# Mutating a nanobody against a DUF2147 domain-containing protein

A methionine sits in a loop between two strands of the target, a DUF2147 domain-containing protein. Its neighbors are hydrophobic, while other loops of the site carry polar and charged side chains.

Target sequence: MRSIIIAAALALSAFTAQAAEPIEGNWKTASGATAQIAPCGGAYCVTLKSGKHNGKQIGKMSGSGESYKGEITDPETDKTYAGSGSVSGNSLKMRGCVMAVLCKTQTWSRL

Starting nanobody: QVQLVESGGGLVQAGGSLRLACIASGRIFGVEYEAWFRQAPGKEREFVAAIDWNEDSTYYGESVKGRFTISRDNAKNTVYLQMNRLKPEDTAVYFCAAIEFLPFGDPPFYVDFFWGQGTQVTVSS

A model of the two together, with the target as the first chain:
């Protein structure tokens, strides 16, 4: 009597769930709105989740760890600026520039 | 609103110098940069130089770096552009600008430009 034990190797394919990057999550913007940063097509999309522009994507950032670069869009004017983000724990410094050299930084806090 | 009036443009030979002035009046609070731009016929407006209102840091476009110097006299609310070693390619209308980064709306970077009327600079060969 040969028992065929089909061991279903549960390939624990480790969900290659990549650990969430520090930029991911919900953030309180400088204006007090909620912004969500989540993976989108190999980058991280910034989407407003409250306020006048709820549901609008206002940025797309690439990077890893604590440093990210991309574009930021002003939802009032639809103008797009070069942007960067620097994560430090529960703080995200968002920087936008015009003409590459004229810049402003805002600090967002993790919610 | 801030109001800007340029002066000092004119005709100059190549290799010469001019000094432009931009006098600011009215509401200056909220301005973060003062800058010079230029526009040659048939071309888009080009960044020339800027000065940070608060930190006096200066910034230059690549085509003018080393030849032009931006400076500010706070007592006169005046920004200057010293233009040295002028070339025919520097021929343009030069505009003074004030730049505000406003906290309005959802983030992060609402930007307003306030423009002067422009002053013509013509560099002959």
């Amino acid at each position: 009597m040969r028992s065929i034990i089909i061991a279903a190797a549960l390939a624990l394919s480790a969900f290659t769930a990549q650990a969430a990057e520090p930029i991911e999550g919900n953030w309180k913007t400088a204006s007090g709105a909620t912004a969500q940063i989540a993976p989108c097509g190999g980058a991280y999309c910034v989407t407003l989740k409250s306020g006048k522009h709820n549901g609008k994507q206002i940025g797309k950032m690439s990077g890893s760890g604590e440093s990210y670069k991309g574009e930021i869009t002003d939802p009032e004017t639809d103008k797009t600026y070069a942007g960067s983000g620097s994560v430090s724990g529960n703080s995200l410094k968002m920087r936008g520039c015009v003409m590459a050299v004229l810049c402003k930084t805002q600090t967002w806090s993790r919610l | 609103q801030v109001q800007l009036v340029e002066s000092g443009g004119g005709l100059v030979q190549a290799g010469g110098s001019l000094r432009l002035a931009c006098i600011a009046s009215g509401r200056i609070f909220g301005v973060e940069y003062e800058a010079w731009f230029r526009q040659a016929p048939g071309k888009e407006r080009e960044f020339v130089a800027a000065i940070d209102w608060n930190e006096d840091s200066t910034y230059y476009g690549e085509s003018v770096k080393g030849r032009f110097t931006i400076s500010r006299d706070n007592a006169k609310n005046t920004v200057y552009l010293q233009m040295n070693r002028l070339k025919p390619e520097d021929t343009a209308v030069y505009f003074c600008a004030a730049i505000e980064f406003l906290p309005f709306g959802d983030p992060p970077f609402y930007v307003d430009f306030f423009w002067g009327q422009g002053t013509q600079v013509t560099v002959s060969s």

All complexes here are modeled, and every binding outcome is a prediction drawn from them. Each candidate is made from and compared with the baseline, the best design so far. Numbering is sequential along each chain, and residues belong to the nanobody unless marked as the target's.

## I99T, G105D and F109Y

The candidate with I99T, G105D and F109Y, all in CDR3, ranks lower than the starting design. In the baseline, F109 lies against target I72, M94 and G96, among others, whereas I99 and G105 hardly reach the target. The candidate cannot be placed reliably, so its contacts are unknown.

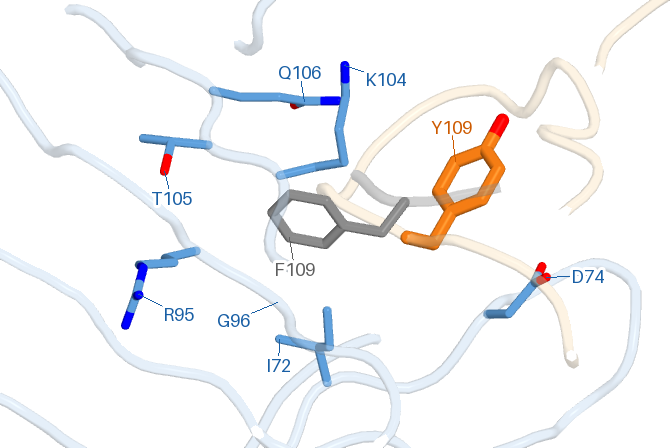
F109Y near target I72, G96 and K104, with the old side chain gray, the new one orange and target residues blue. In every panel, a dashed line is a polar contact in that particular model; only those that persist from model to model count as bonds in the text.

## Y33L, P107V and P108D

Y33L, P107V and P108D are expected to reduce affinity greatly. In CDR1, Y33 touches target L102 and hydrogen-bonds to the target C103 backbone, while P107 rests on target L48, I58 and W108. No dependable model emerges, though removing both prolines may loosen CDR3.

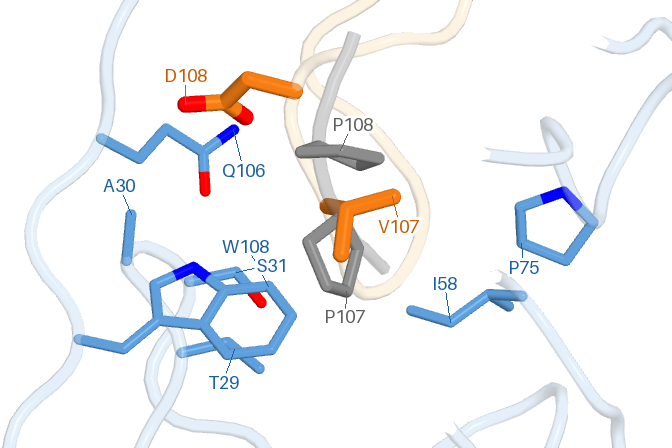
P107V and P108D near target T29, I58, Q106 and W108.

## P108S, F109L and F113V

With P108S, F109L and F113V, the design ranks lower. Smaller side chains replace the well-packed F109 and also F113, which meets target M99. Lost hydrophobic contact is plausible, but the new pose is too uncertain to confirm it.

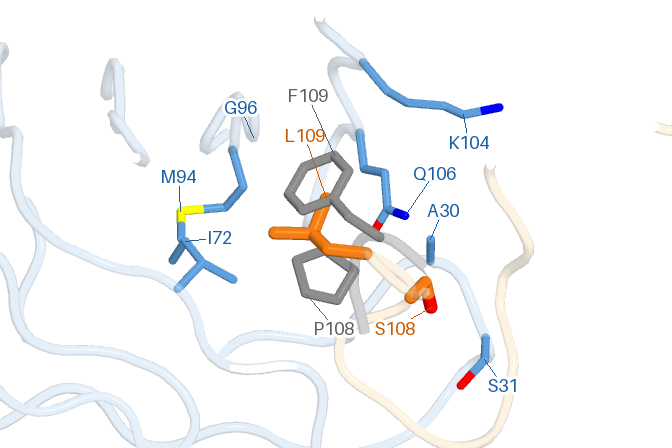
F109L and P108S beside target I72, M94 and Q106.

## F109V and Y110K

F109V with Y110K ranks higher and becomes the baseline. The nanobody shifts, seating V109 against target I72, Y81 and V98. Where Y110 touches target T77, K110 forms a salt bridge with target D74. A positive charge should suit this acidic loop, although neither mutation is tested alone.

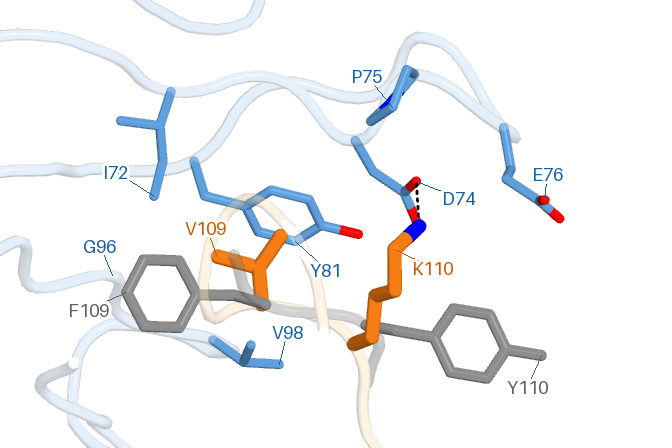
F109V and Y110K with target I72, D74, E76 and Y81.

## I99L and F104T

The CDR3 mutations I99L and F104T are expected to enhance affinity, and both are kept. T104 retains the phenylalanine's contact with target S31. L99 draws back from target L102, while A50 in CDR2 regains contact there. These small exchanges do not explain the gain.

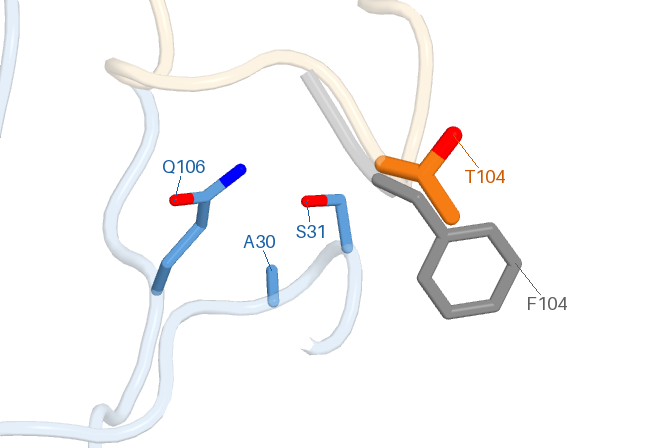
F104T beside target A30, S31 and Q106.

## P103L and P108Y

Introducing P103L and P108Y gives a candidate that ranks far lower. P103 only grazes the target, but P108 now lies against target M94, R95, K104 and Q106. Tyrosine may be too bulky there, though no trustworthy pose is available to check.

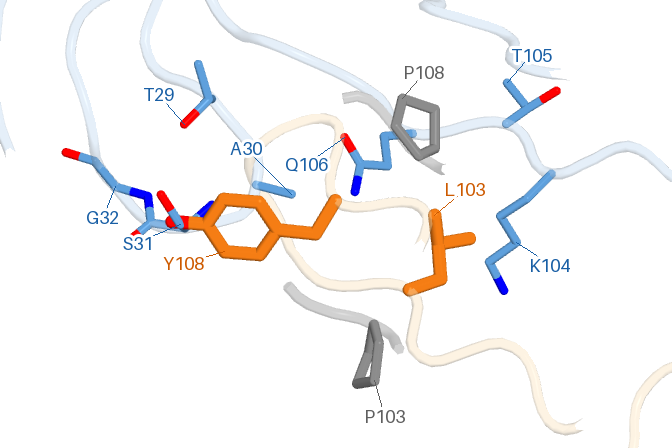
P108Y and P103L laid onto the baseline pose, near target A30, K104 and Q106.

## F101P, P107L, V109S and F113L

Together, F101P, P107L, V109S and F113L are expected to reduce affinity sharply. F101 covers target V98, C103 and K104, both P107 and V109 meet target I72, and F113 meets target M99. The candidate's placement is unresolved, perhaps because so many nonpolar contacts change at once.

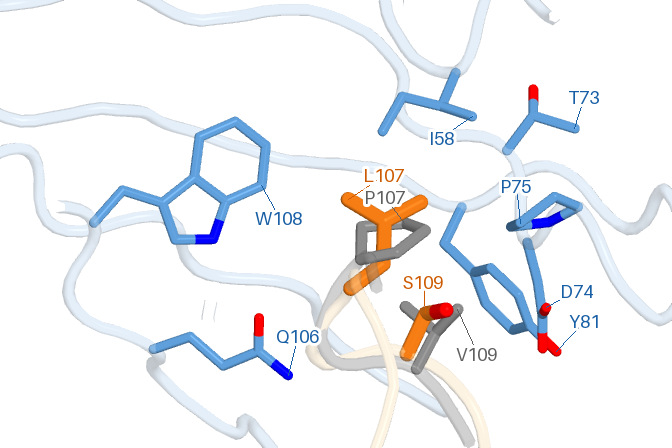
P107L and V109S near target I58, D74 and Y81.

## P103S and G105Y

The P103S and G105Y candidate ranks higher and takes over as baseline. S103 makes a backbone hydrogen bond to target Q106, which the proline only brushes. Y105 keeps glycine's backbone bond to that residue, lies along target D74, P75 and E76, and hydrogen-bonds to the aspartate. Either mutation could contribute.

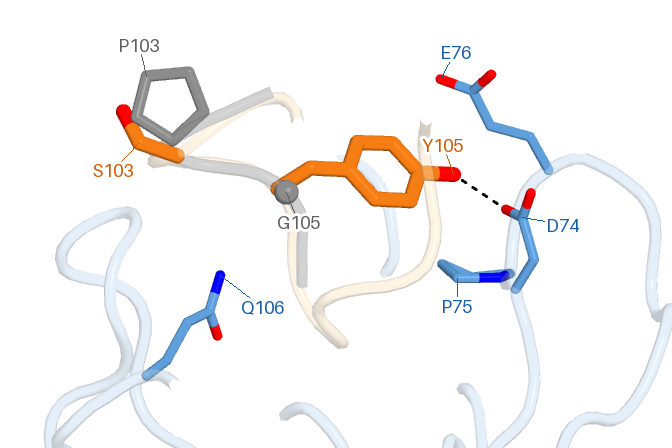
G105Y and P103S with target D74, P75, E76 and Q106.

## T104V and V109Y

Pairing T104V with V109Y ranks far lower. Position 104 stays marginal. Y109 keeps target I72 but trades target D74 and Y81 for G96, and Y105 loses its hold on target D74 and P75. The larger residue may disturb the surrounding loop.

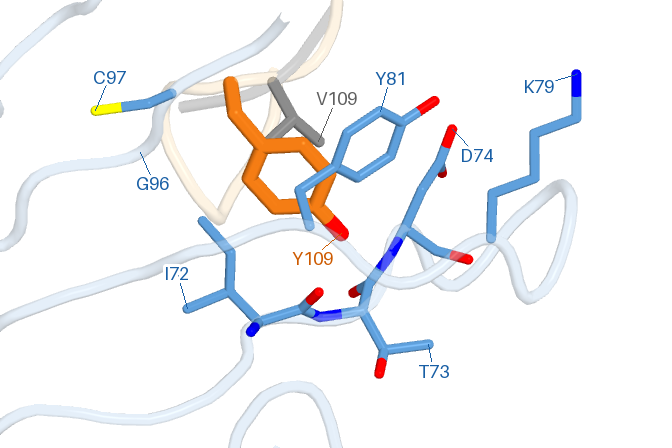
V109Y among target I72, D74, Y81 and G96.

## Y105P and D106N

Y105P and D106N are expected to reduce affinity substantially. Proline sustains none of the tyrosine's contacts and has no backbone NH to donate. N106 still hydrogen-bonds to target T29 and S31, but lacks the aspartate's bonds to the backbone of target A30 and S31. Both losses may matter.

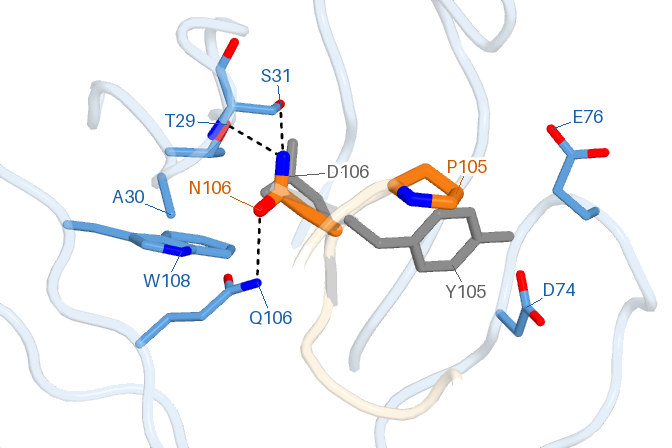
D106N and Y105P near target T29, S31, D74 and Q106.

## D106N, P107S and V109F

Combining D106N, P107S and V109F ranks higher, and all three carry forward. The pose shifts: residue 106 moves from target T29 and S31 to K52, and S107 exchanges proline's packing for hydrogen bonds to target D74 and E76. F109 sits against target I72, Y81 and G96. Since D106N also appears in the previous candidate, its value may depend on its neighbors.

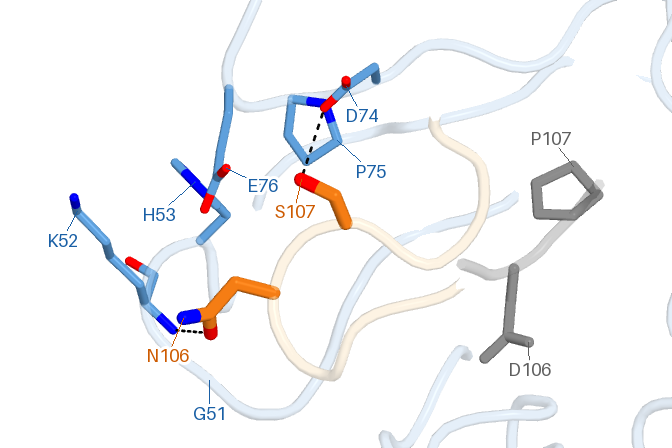
D106N and P107S near target K52, D74 and E76, with the old binder laid onto the new pose.

## S103R and Y105W

S103R plus Y105W ranks lower. R103 touches target A30 and S31 without serine's hydrogen bond. W105 covers the patch that Y105 now occupies, but drops its bonds to target S31 and S50. Here, added bulk seems a poor substitute for polar contacts.

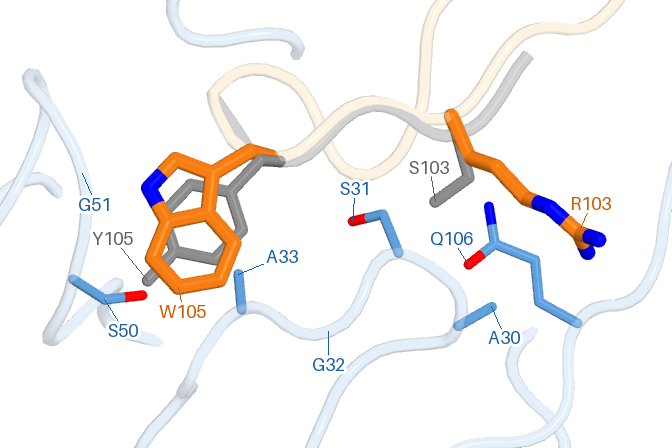
Y105W and S103R beside target S31, A33, S50 and G51.

## Y33A and S103N

Y33A and S103N are expected to reduce affinity by a wide margin. A33 still touches target L102 but loses the bond to the target C103 backbone, and F101 also leaves that cysteine. N103 preserves hydrogen bonding to target S31, so the missing tyrosine is the likelier cause, although T104 and Y105 lose backbone bonds too.

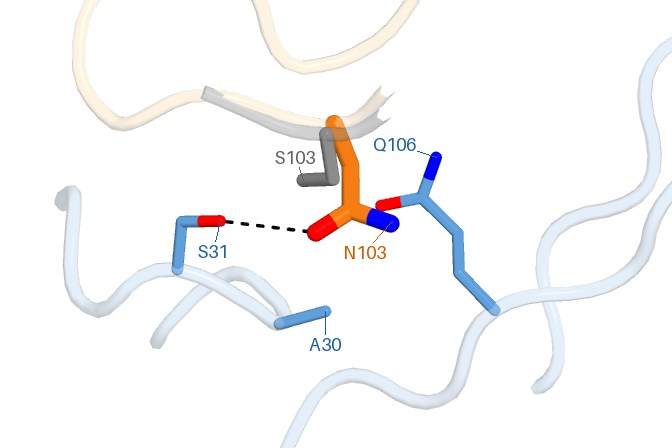
S103N with target A30, S31 and Q106.

## E32M and S107Y

The candidate carrying E32M and S107Y ranks lower. In CDR1, neutral M32 stays against target K104 but cannot keep the salt bridge. Y107 reaches target K52 and H53 while giving up serine's hydrogen bonds to target D74 and E76. The new contacts apparently fail to compensate.

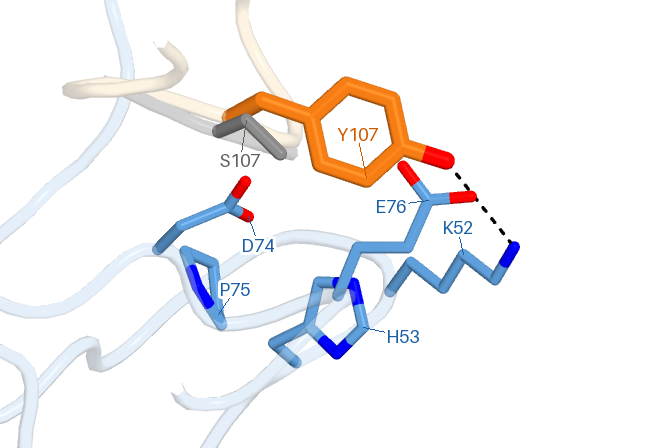
S107Y near target K52, H53, D74 and E76.

## E32D, Y105G, V111P and F113L

E32D, Y105G, V111P and F113L are expected to enhance affinity, giving a new baseline. D32 preserves the salt bridge to target K104, and P111 keeps valine's contacts with target Y81 and V98, perhaps while stiffening CDR3. G105 and L113 surrender most of their predecessors' contact. The gain may arise elsewhere: Y33 now packs against target C103, framework F37 meets target L102, and Y59 hydrogen-bonds to the target V101 backbone.

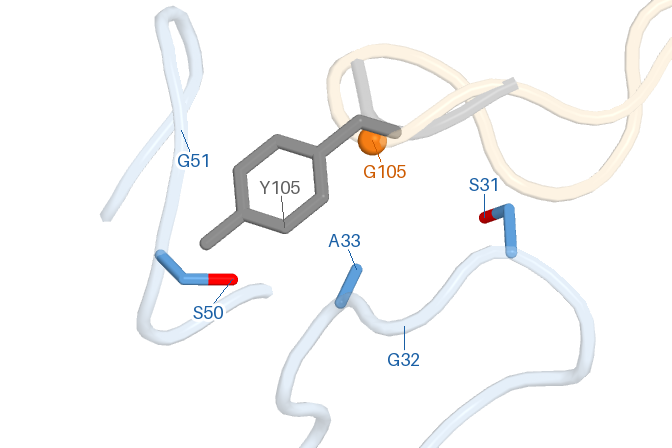
Y105G beside target S31, A33, S50 and G51.

## Y59R and T104S

Y59R in CDR2 and T104S leave predicted affinity about the same, so the baseline stands. R59 retains the hydrogen bond to the target V101 backbone, and S104 retains the backbone bond to target S31, consistent with an even exchange.

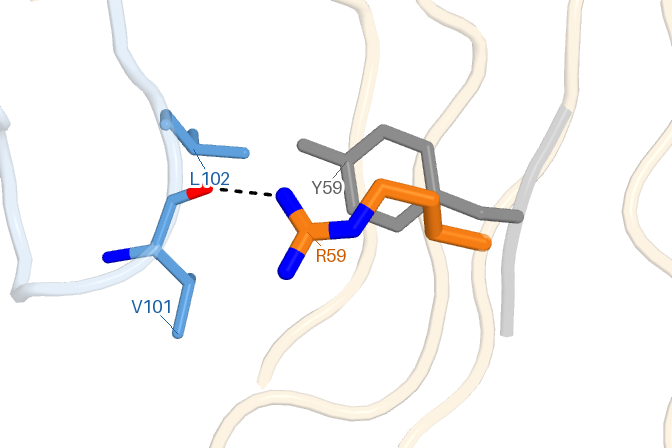
Y59R next to target V101 and L102.

## S103T and F109Y

With S103T and F109Y, the candidate ranks lower. T103 turns serine's glancing contact into packing against target A30 and S31 and a hydrogen bond to target Q106. Y109 keeps phenylalanine's partners and adds bonds to the backbone of target G96 and C97. The contacts do not explain the decline, though stripping water from a hydroxyl can cost more than new bonds repay.

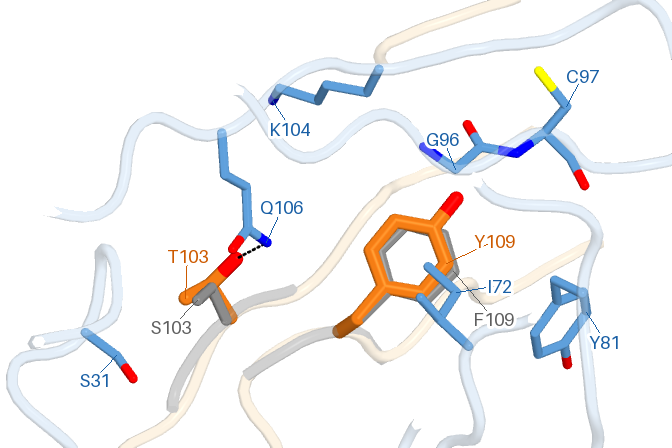
F109Y and S103T with target S31, Y81, G96, C97 and Q106.

## The resulting design

The best design is the baseline established by E32D, Y105G, V111P and F113L. It ranks far higher than the start and has a confidently modeled interface. Overall it carries E32D, I99L, P103S, F104T, D106N, P107S, Y110K, V111P and F113L, with G105 and F109 restored.

Final sequence: QVQLVESGGGLVQAGGSLRLACIASGRIFGVDYEAWFRQAPGKEREFVAAIDWNEDSTYYGESVKGRFTISRDNAKNTVYLQMNRLKPEDTAVYFCAALEFLSTGNSPFKPDLFWGQGTQVTVSS

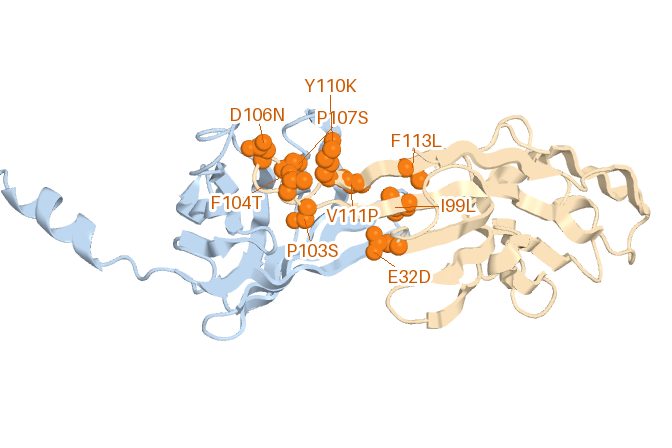
The whole final complex, with the target pale blue, the binder pale orange and side chains that differ from the start as orange spheres.

## What this target wants from a binder

The predictions favor nonpolar and aromatic cover around target M99, from V98 to C103, supplied by Y33, F37, F47, L99, F101 and W115. They also favor hydrophobic residues at 109 and 111 against target I72, Y81 and V98, and proline at 108 against target L48 and I58.

The preferred polar partners are an acid at 32 for target K104, and serine at 107 and lysine at 110 for target D74 and E76. Position 105 needs no large side chain in the final pose.

The predictions discourage tyrosine at 109, replacing Y33 or P108, and removing the charge at 32. Every candidate with such a mutation ranks lower, but each carries other mutations too, so these preferences remain inferences.